An antibody Fv is redesigned here, a pair of mutations at a time, against a glutaredoxin family protein from Actinomycetota; the sequence used may be a single domain of it. All structures and outcomes are computed: nothing described below has been made or assayed, and every binding effect is a prediction.

Target: MKVTIIGRPGCHLCEVAEGVIKDLILERDIEFEKLSILDDPKLAARYSEEIPVILIDGKVHDIFRVDEKRFLNAIGDGSTR

Starting binder: VH: QVQLTESGPGLVAPSQSLSITCTVSGFSLSDYHIHWVRQPPGKGLEWLVVIKMSGRTFYNSALKSRLSISKDNSKSQVFLKMNSLQTDDTAMYYCARFGPKEYWGQGTTLTVSS VL: DIELTQSPATLSVTPGDSVSLSCRASQSVENVLHWYQQKSHESPRLLIKYASKLVSGIPSRFSGSGSGTDFTLSINSVETEDFGMYFCQQKFDYPYTFGGGTKLEIK

H: marks the heavy chain and L: the light chain, each numbered sequentially; residues without a prefix belong to the target. The modelled site is a helix end (K22 to L26), the loop after it (E27 to D29), E68 on another helix, and a loop near the C-terminus (G76 to S79). It is rich in acid. In the starting pose H:K52 forms a salt bridge with D23, H:R56 with E68 and L:K53 with D29. H:H33 and H:H35 cover L26 and E27, L:Y50 lies over R28 and D29, and L:F92, L:D93 and L:Y94 line the G76 to S79 loop. Each variant is built on the running best, which changes only when a variant is predicted to bind better.

## Variant 1

The mutations are H:F98→P and L:Y50→E. H:F98, in CDR-H3, makes only slight contact with E27. L:Y50, in CDR-L2, packs against R28 and D29 and hydrogen-bonds to the D29 backbone. When you put both mutations into the binder, predicted affinity for the target falls sharply. The model finds no reliable placement for either new residue. A likely factor is charge: L:E50 brings an acid towards E27 and D29.

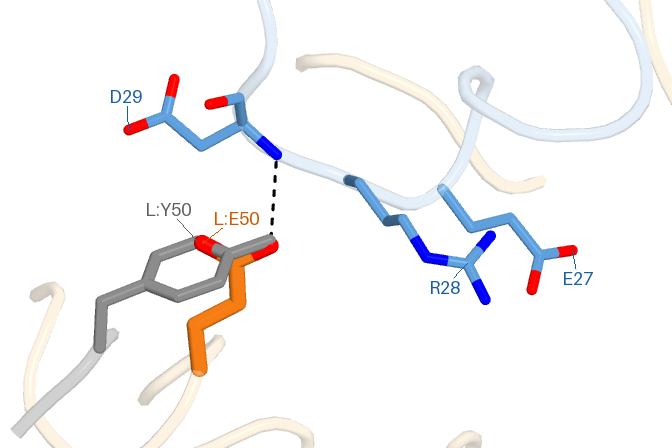
L:Y50→E near target residues E27, R28 and D29, with the old side chain gray, the new one orange and the target's residues blue. These views use one predicted model apiece and draw its polar contacts as dashes; the text follows the consensus of the predictions, so the two can differ.

## Variant 2

The mutations are H:K52→R in CDR-H2 and L:F92→Y in CDR-L3. H:K52 holds D23 by a salt bridge; L:F92 packs on G76, D77 and G78 and pairs with G78 backbone to backbone. Modeling suggests that, upon these mutations, the binder gains affinity for the target, and both are carried forward. H:R52 keeps the salt bridge and also packs on D23, while L:Y92 keeps the G78 backbone pairing but no longer packs on G76. Elsewhere, H:P100 now packs on L26 and L:Y50 also bonds to the E27 backbone. Arginine's larger, still positive side chain probably suits D23, though the pair is not separated.

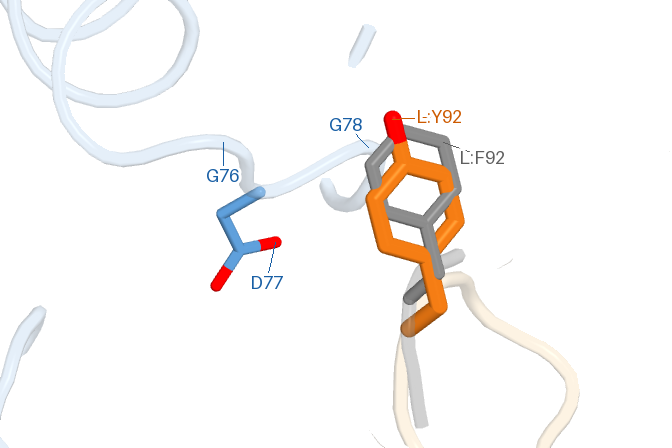
L:F92→Y beside target residues G76, D77 and G78.

## Variant 3

The mutations are L:Y50→F and L:Y94→A. In the running best, L:Y50 packs on R28 and D29 and hydrogen-bonds to the backbones of E27 and D29; L:Y94 packs on S79. Looking at this pair, the predicted binding verdict is unfavorable. L:F50 still packs on R28 and D29 but makes neither hydrogen bond, and L:A94 has no steady contact. The backbone pairing of L:Y92 with G78 also disappears. Loss of the hydroxyl at 50 and of the ring at 94 plausibly both contribute.

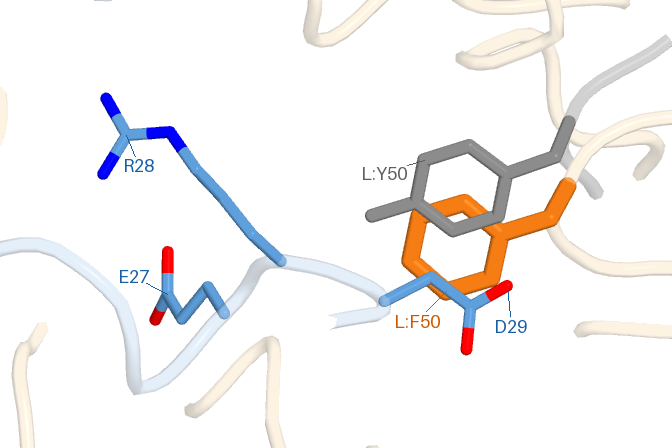
L:Y50→F near target residues E27, R28 and D29.

## Variant 4

The mutations are H:F58→K and L:Y50→T. H:F58, at the edge of CDR-H2, packs on T80; L:Y50 has the R28, D29 and E27 contacts just described. Scoring of this pair against the target places it far below the running best, as a prediction. H:K58 finds no steady partner, and L:T50 has just a slight contact with D77. The binder shifts, and H:R52 exchanges D23 for E68. Threonine is probably too small to replace the tyrosine ring.

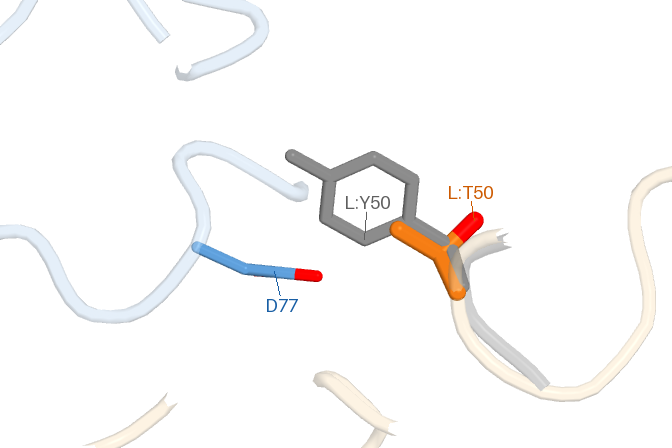
L:Y50→T near target residue D77, with the old binder laid onto the new pose.

## Variant 5

The mutations are H:H33→K in CDR-H1 and H:G99→Y in CDR-H3. H:H33 packs on D23, L26 and E27 and hydrogen-bonds to the D23 backbone; H:G99 only grazes L26 and E27. With these mutations, the predicted affinity of the binder for the target drops steeply. No dependable pose emerges, so the contacts cannot explain the loss. Putting a bulky tyrosine where glycine sat close to the target may be part of it.

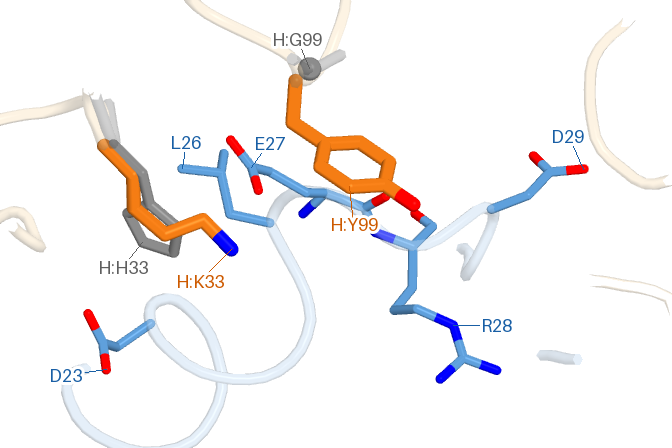
H:H33→K and H:G99→Y near target residues D23, L26, E27, R28 and D29, with the variant laid onto the earlier design's pose.

## Variant 6

The mutations are H:P100→V and L:Y92→L. H:P100, in CDR-H3, packs on L26; L:Y92 packs on D77 and G78 and pairs with the G78 backbone. This variant is predicted to lose affinity for the target. H:V100 has only a weak contact with D29, and L:L92 only a weak one with R28. The backbone bond from H:S54 to D23 is lost too. Leucine offers neither ring nor hydroxyl, which may explain the poorer fit at 92.

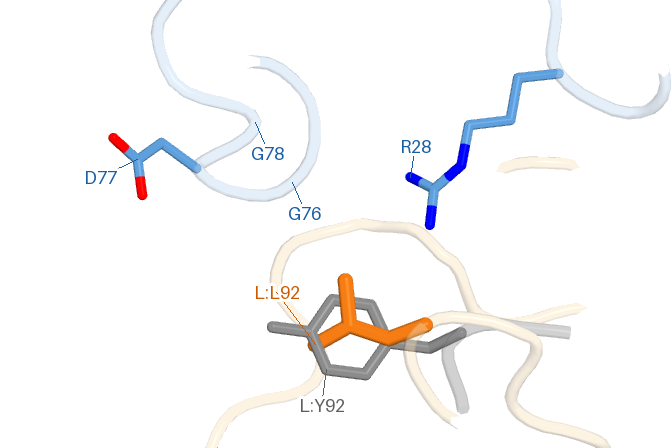
L:Y92→L near target residues R28, G76, D77 and G78.

## Variant 7

The mutations are L:Y50→W and L:D93→L. L:Y50 has the contacts already given; L:D93, in CDR-L3, packs on G78 and hydrogen-bonds to the S79 backbone. When you put this pair into the binder, its predicted affinity for the target falls. L:W50 still packs on R28 and D29, and L:L93 on G78, but the hydrogen bonds of both old side chains are gone, as is the L:Y92 pairing with G78. Aromatic bulk at 50 seems not to be enough without the tyrosine hydroxyl.

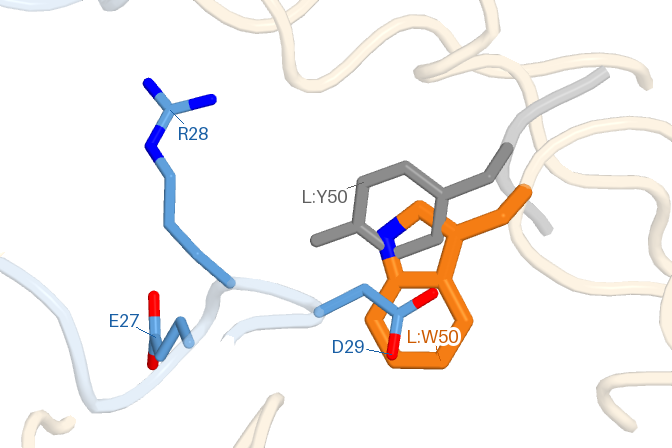
L:Y50→W near target residues E27, R28 and D29.

## Variant 8

The mutations are H:F98→N and L:Y94→D. H:F98 has a slight contact with E27, and L:Y94 packs on S79. Modeling suggests that, upon these mutations, the binder loses much of its affinity for the target. Neither new residue can be placed with confidence. Both changes remove an aromatic ring, a plausible but unseparated cause.

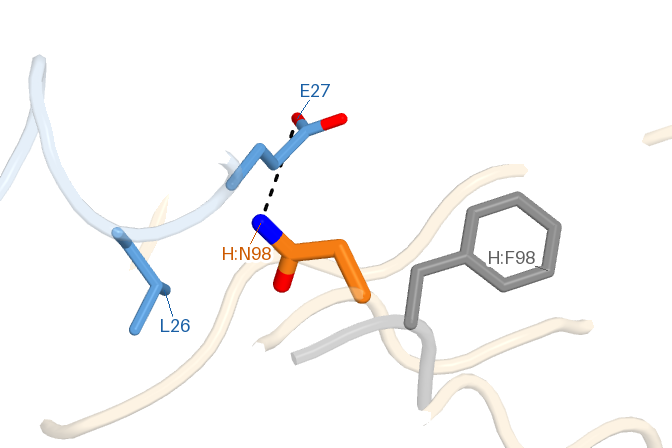
H:F98→N near target residues L26 and E27.

## Variant 9

The mutations are H:D31→K in CDR-H1 and H:P100→Y. H:D31 just reaches L26, while H:P100 packs on it. Looking at this pair, the predicted binding verdict is unfavorable. Yet new contacts appear: the backbone of H:K31 bonds to R28, and H:Y100 packs on D23, L24, E68 and L72 and hydrogen-bonds to E68. The binder adopts a different pose, and these contacts do not explain why it is predicted to be weaker.

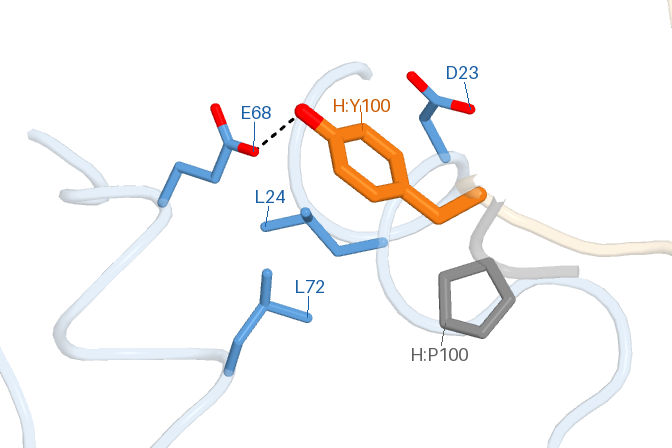
H:P100→Y near target residues D23, L24, E68 and L72, with the old binder laid onto the new pose.

## Variant 10

The mutations are H:P100→L and L:Y94→N. The old residues pack on L26 and S79 respectively. Scoring of this pair against the target places it, by prediction, far below the running best. H:L100 has a faint contact with D29, and L:N94 faint ones with G78, S79 and R81. H:R52 adds a salt bridge with E68, but L:Y50 loses its bond to the E27 backbone. Small, polar asparagine probably cannot replace the ring at 94.

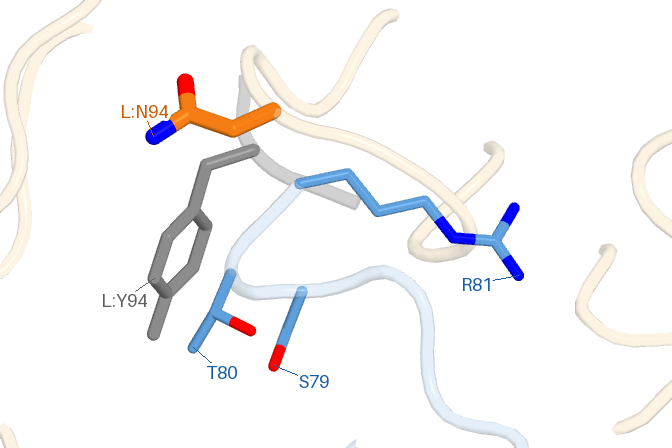
L:Y94→N near target residues S79, T80 and R81.

## Variant 11

The mutations are H:D31→E and H:R52→M. H:D31 has a marginal contact with L26; H:R52 packs on D23 and forms a salt bridge with it. With these mutations, the predicted affinity of the binder for the target falls heavily. H:E31 behaves like the aspartate, whereas H:M52 packs on D23 without a charge to offer. The pose shifts, and H:R56 turns to D23. The missing positive charge at 52 is the likelier cause.

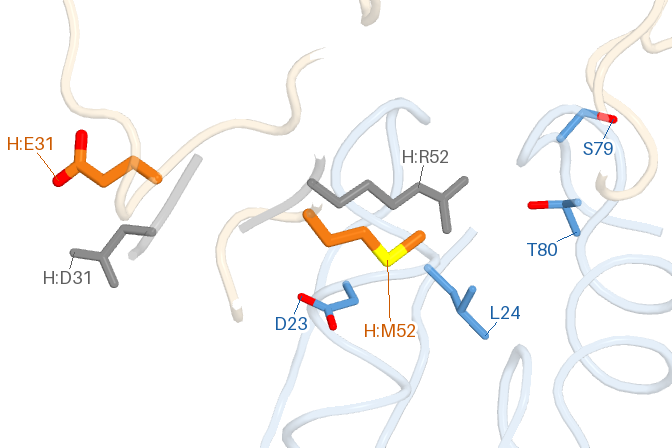
H:R52→M and H:D31→E near target residues D23, L24, S79 and T80.

## Variant 12

The mutations are H:R56→N and L:Y94→S. H:R56, in CDR-H2, forms a salt bridge with E68; L:Y94 packs on S79. This variant is predicted to lose a great deal of affinity for the target. H:N56 has no steady contact, while L:S94 still packs on S79. H:R52 reaches E68 instead, apparently without making up the loss. Uncharged asparagine cannot restore the salt bridge, a probable reason.

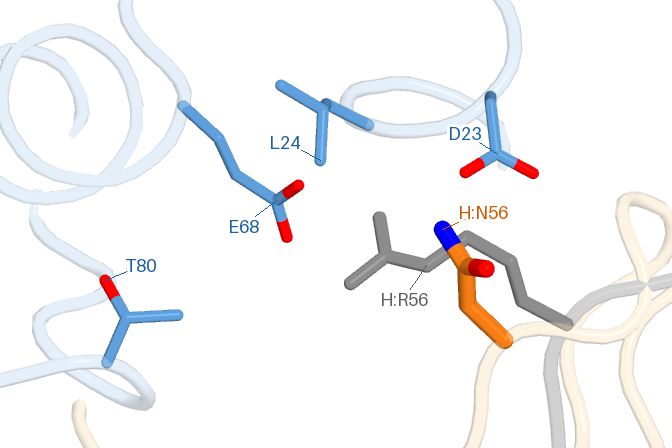
H:R56→N near target residues D23, L24, E68 and T80.

## Variant 13

The mutations are H:H33→V and L:Y50→D. H:H33 packs on D23, L26 and E27 and bonds to the D23 backbone; L:Y50 has its usual contacts with E27, R28 and D29. When you put both into the binder, predicted affinity for the target falls sharply. H:V33 packs only on L26, and L:D50 sits near D29, where like charges should repel. H:R52 gains a salt bridge with E27, but L:Y94 no longer packs on S79.

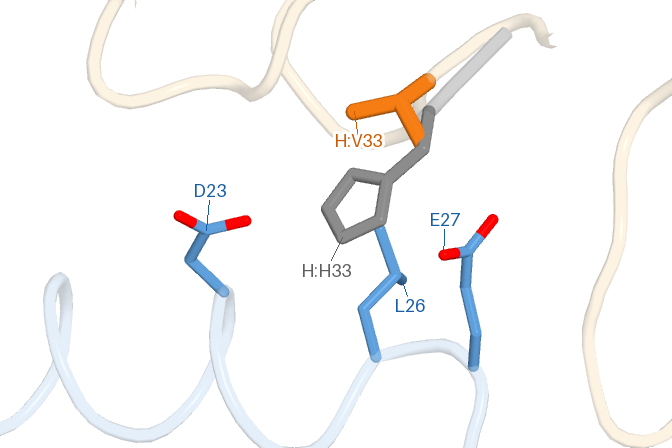
H:H33→V near target residues D23, L26 and E27.

## Variant 14

The mutations are H:R56→K and L:D93→S. H:R56 pairs with E68; L:D93 packs on G78 and hydrogen-bonds to the S79 backbone. Modeling suggests that, upon these mutations, the binder gains affinity for the target, and both are carried forward. H:K56 keeps the salt bridge, L:S93 still packs on G78, and the backbone of L:Y94 now bonds to S79. Removing a negative charge near D77 may help, though the pair is not separated.

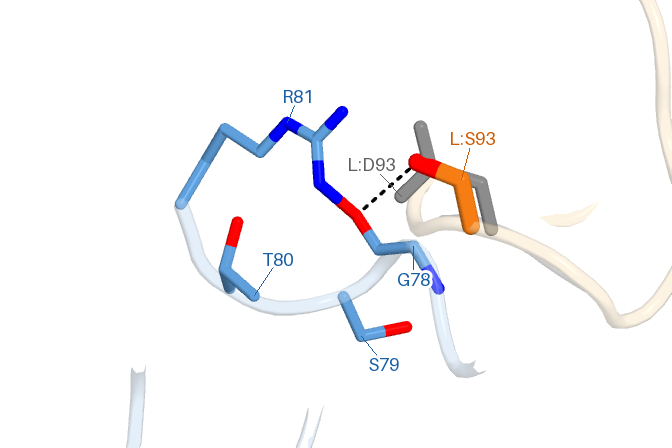
L:D93→S near target residues G78, S79, T80 and R81.

## Variant 15

The mutations are H:R52→K and L:S93→D, each restoring the starting residue. H:R52 packs on D23 and forms a salt bridge with it; L:S93 packs on G78. Looking at this pair, the predicted binding verdict is strongly unfavorable. H:K52 keeps the salt bridge but not the packing, and L:D93 still packs on G78. The backbone bond from L:Y94 to S79 is lost. Arginine's greater reach and serine's neutrality are plausible advantages, not isolated ones.

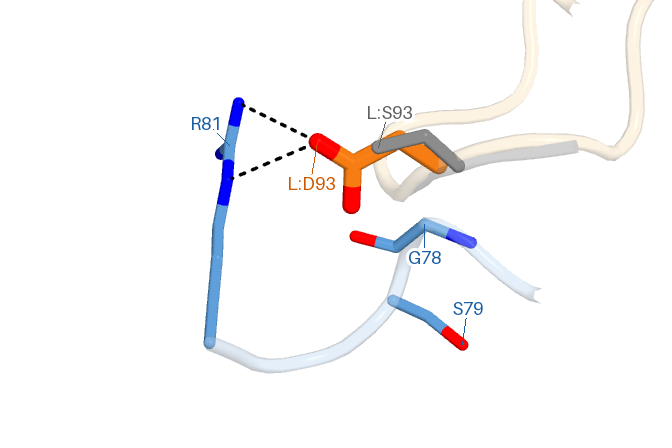
L:S93→D near target residues G78, S79 and R81.

## The final design and what the target wants

The overall best is variant 14, which is predicted to bind far better than the starting design. It carries H:K52→R, H:R56→K, L:F92→Y and L:D93→S.

Final binder: VH: QVQLTESGPGLVAPSQSLSITCTVSGFSLSDYHIHWVRQPPGKGLEWLVVIRMSGKTFYNSALKSRLSISKDNSKSQVFLKMNSLQTDDTAMYYCARFGPKEYWGQGTTLTVSS VL: DIELTQSPATLSVTPGDSVSLSCRASQSVENVLHWYQQKSHESPRLLIKYASKLVSGIPSRFSGSGSGTDFTLSINSVETEDFGMYFCQQKYSYPYTFGGGTKLEIK

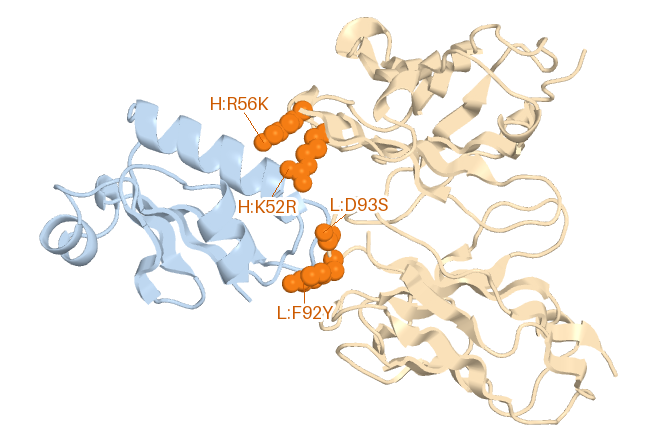
The whole final complex, target pale blue and binder pale orange, with the side chains that differ from the start (H:R52, H:K56, L:Y92 and L:S93) as orange spheres.

The predictions favor positive charge facing the target's acids. H:52 serves D23, with arginine favored over lysine and methionine; H:56 serves E68, where lysine or arginine keeps the salt bridge and asparagine does not. L:K53 pairs with D29 but is never varied.

Tyrosine is favored at three light-chain positions. At L:50 it combines a ring with a hydroxyl, and every substitute tried (E, F, T, W, D) sits in a weaker variant. At L:94 the same holds for A, D, N and S. At L:92 tyrosine appears in the improved designs, and leucine in a weaker one. L:93 seems to want a small, neutral serine rather than aspartate or leucine.

In the heavy chain, histidine at H:33 and proline at H:100 outlast all their tested replacements. The predictions advise against acids at L:50, loss of charge at H:52 or H:56, and loss of the ring at L:94. Since every variant pairs two mutations, these remain preferences, not proven single effects.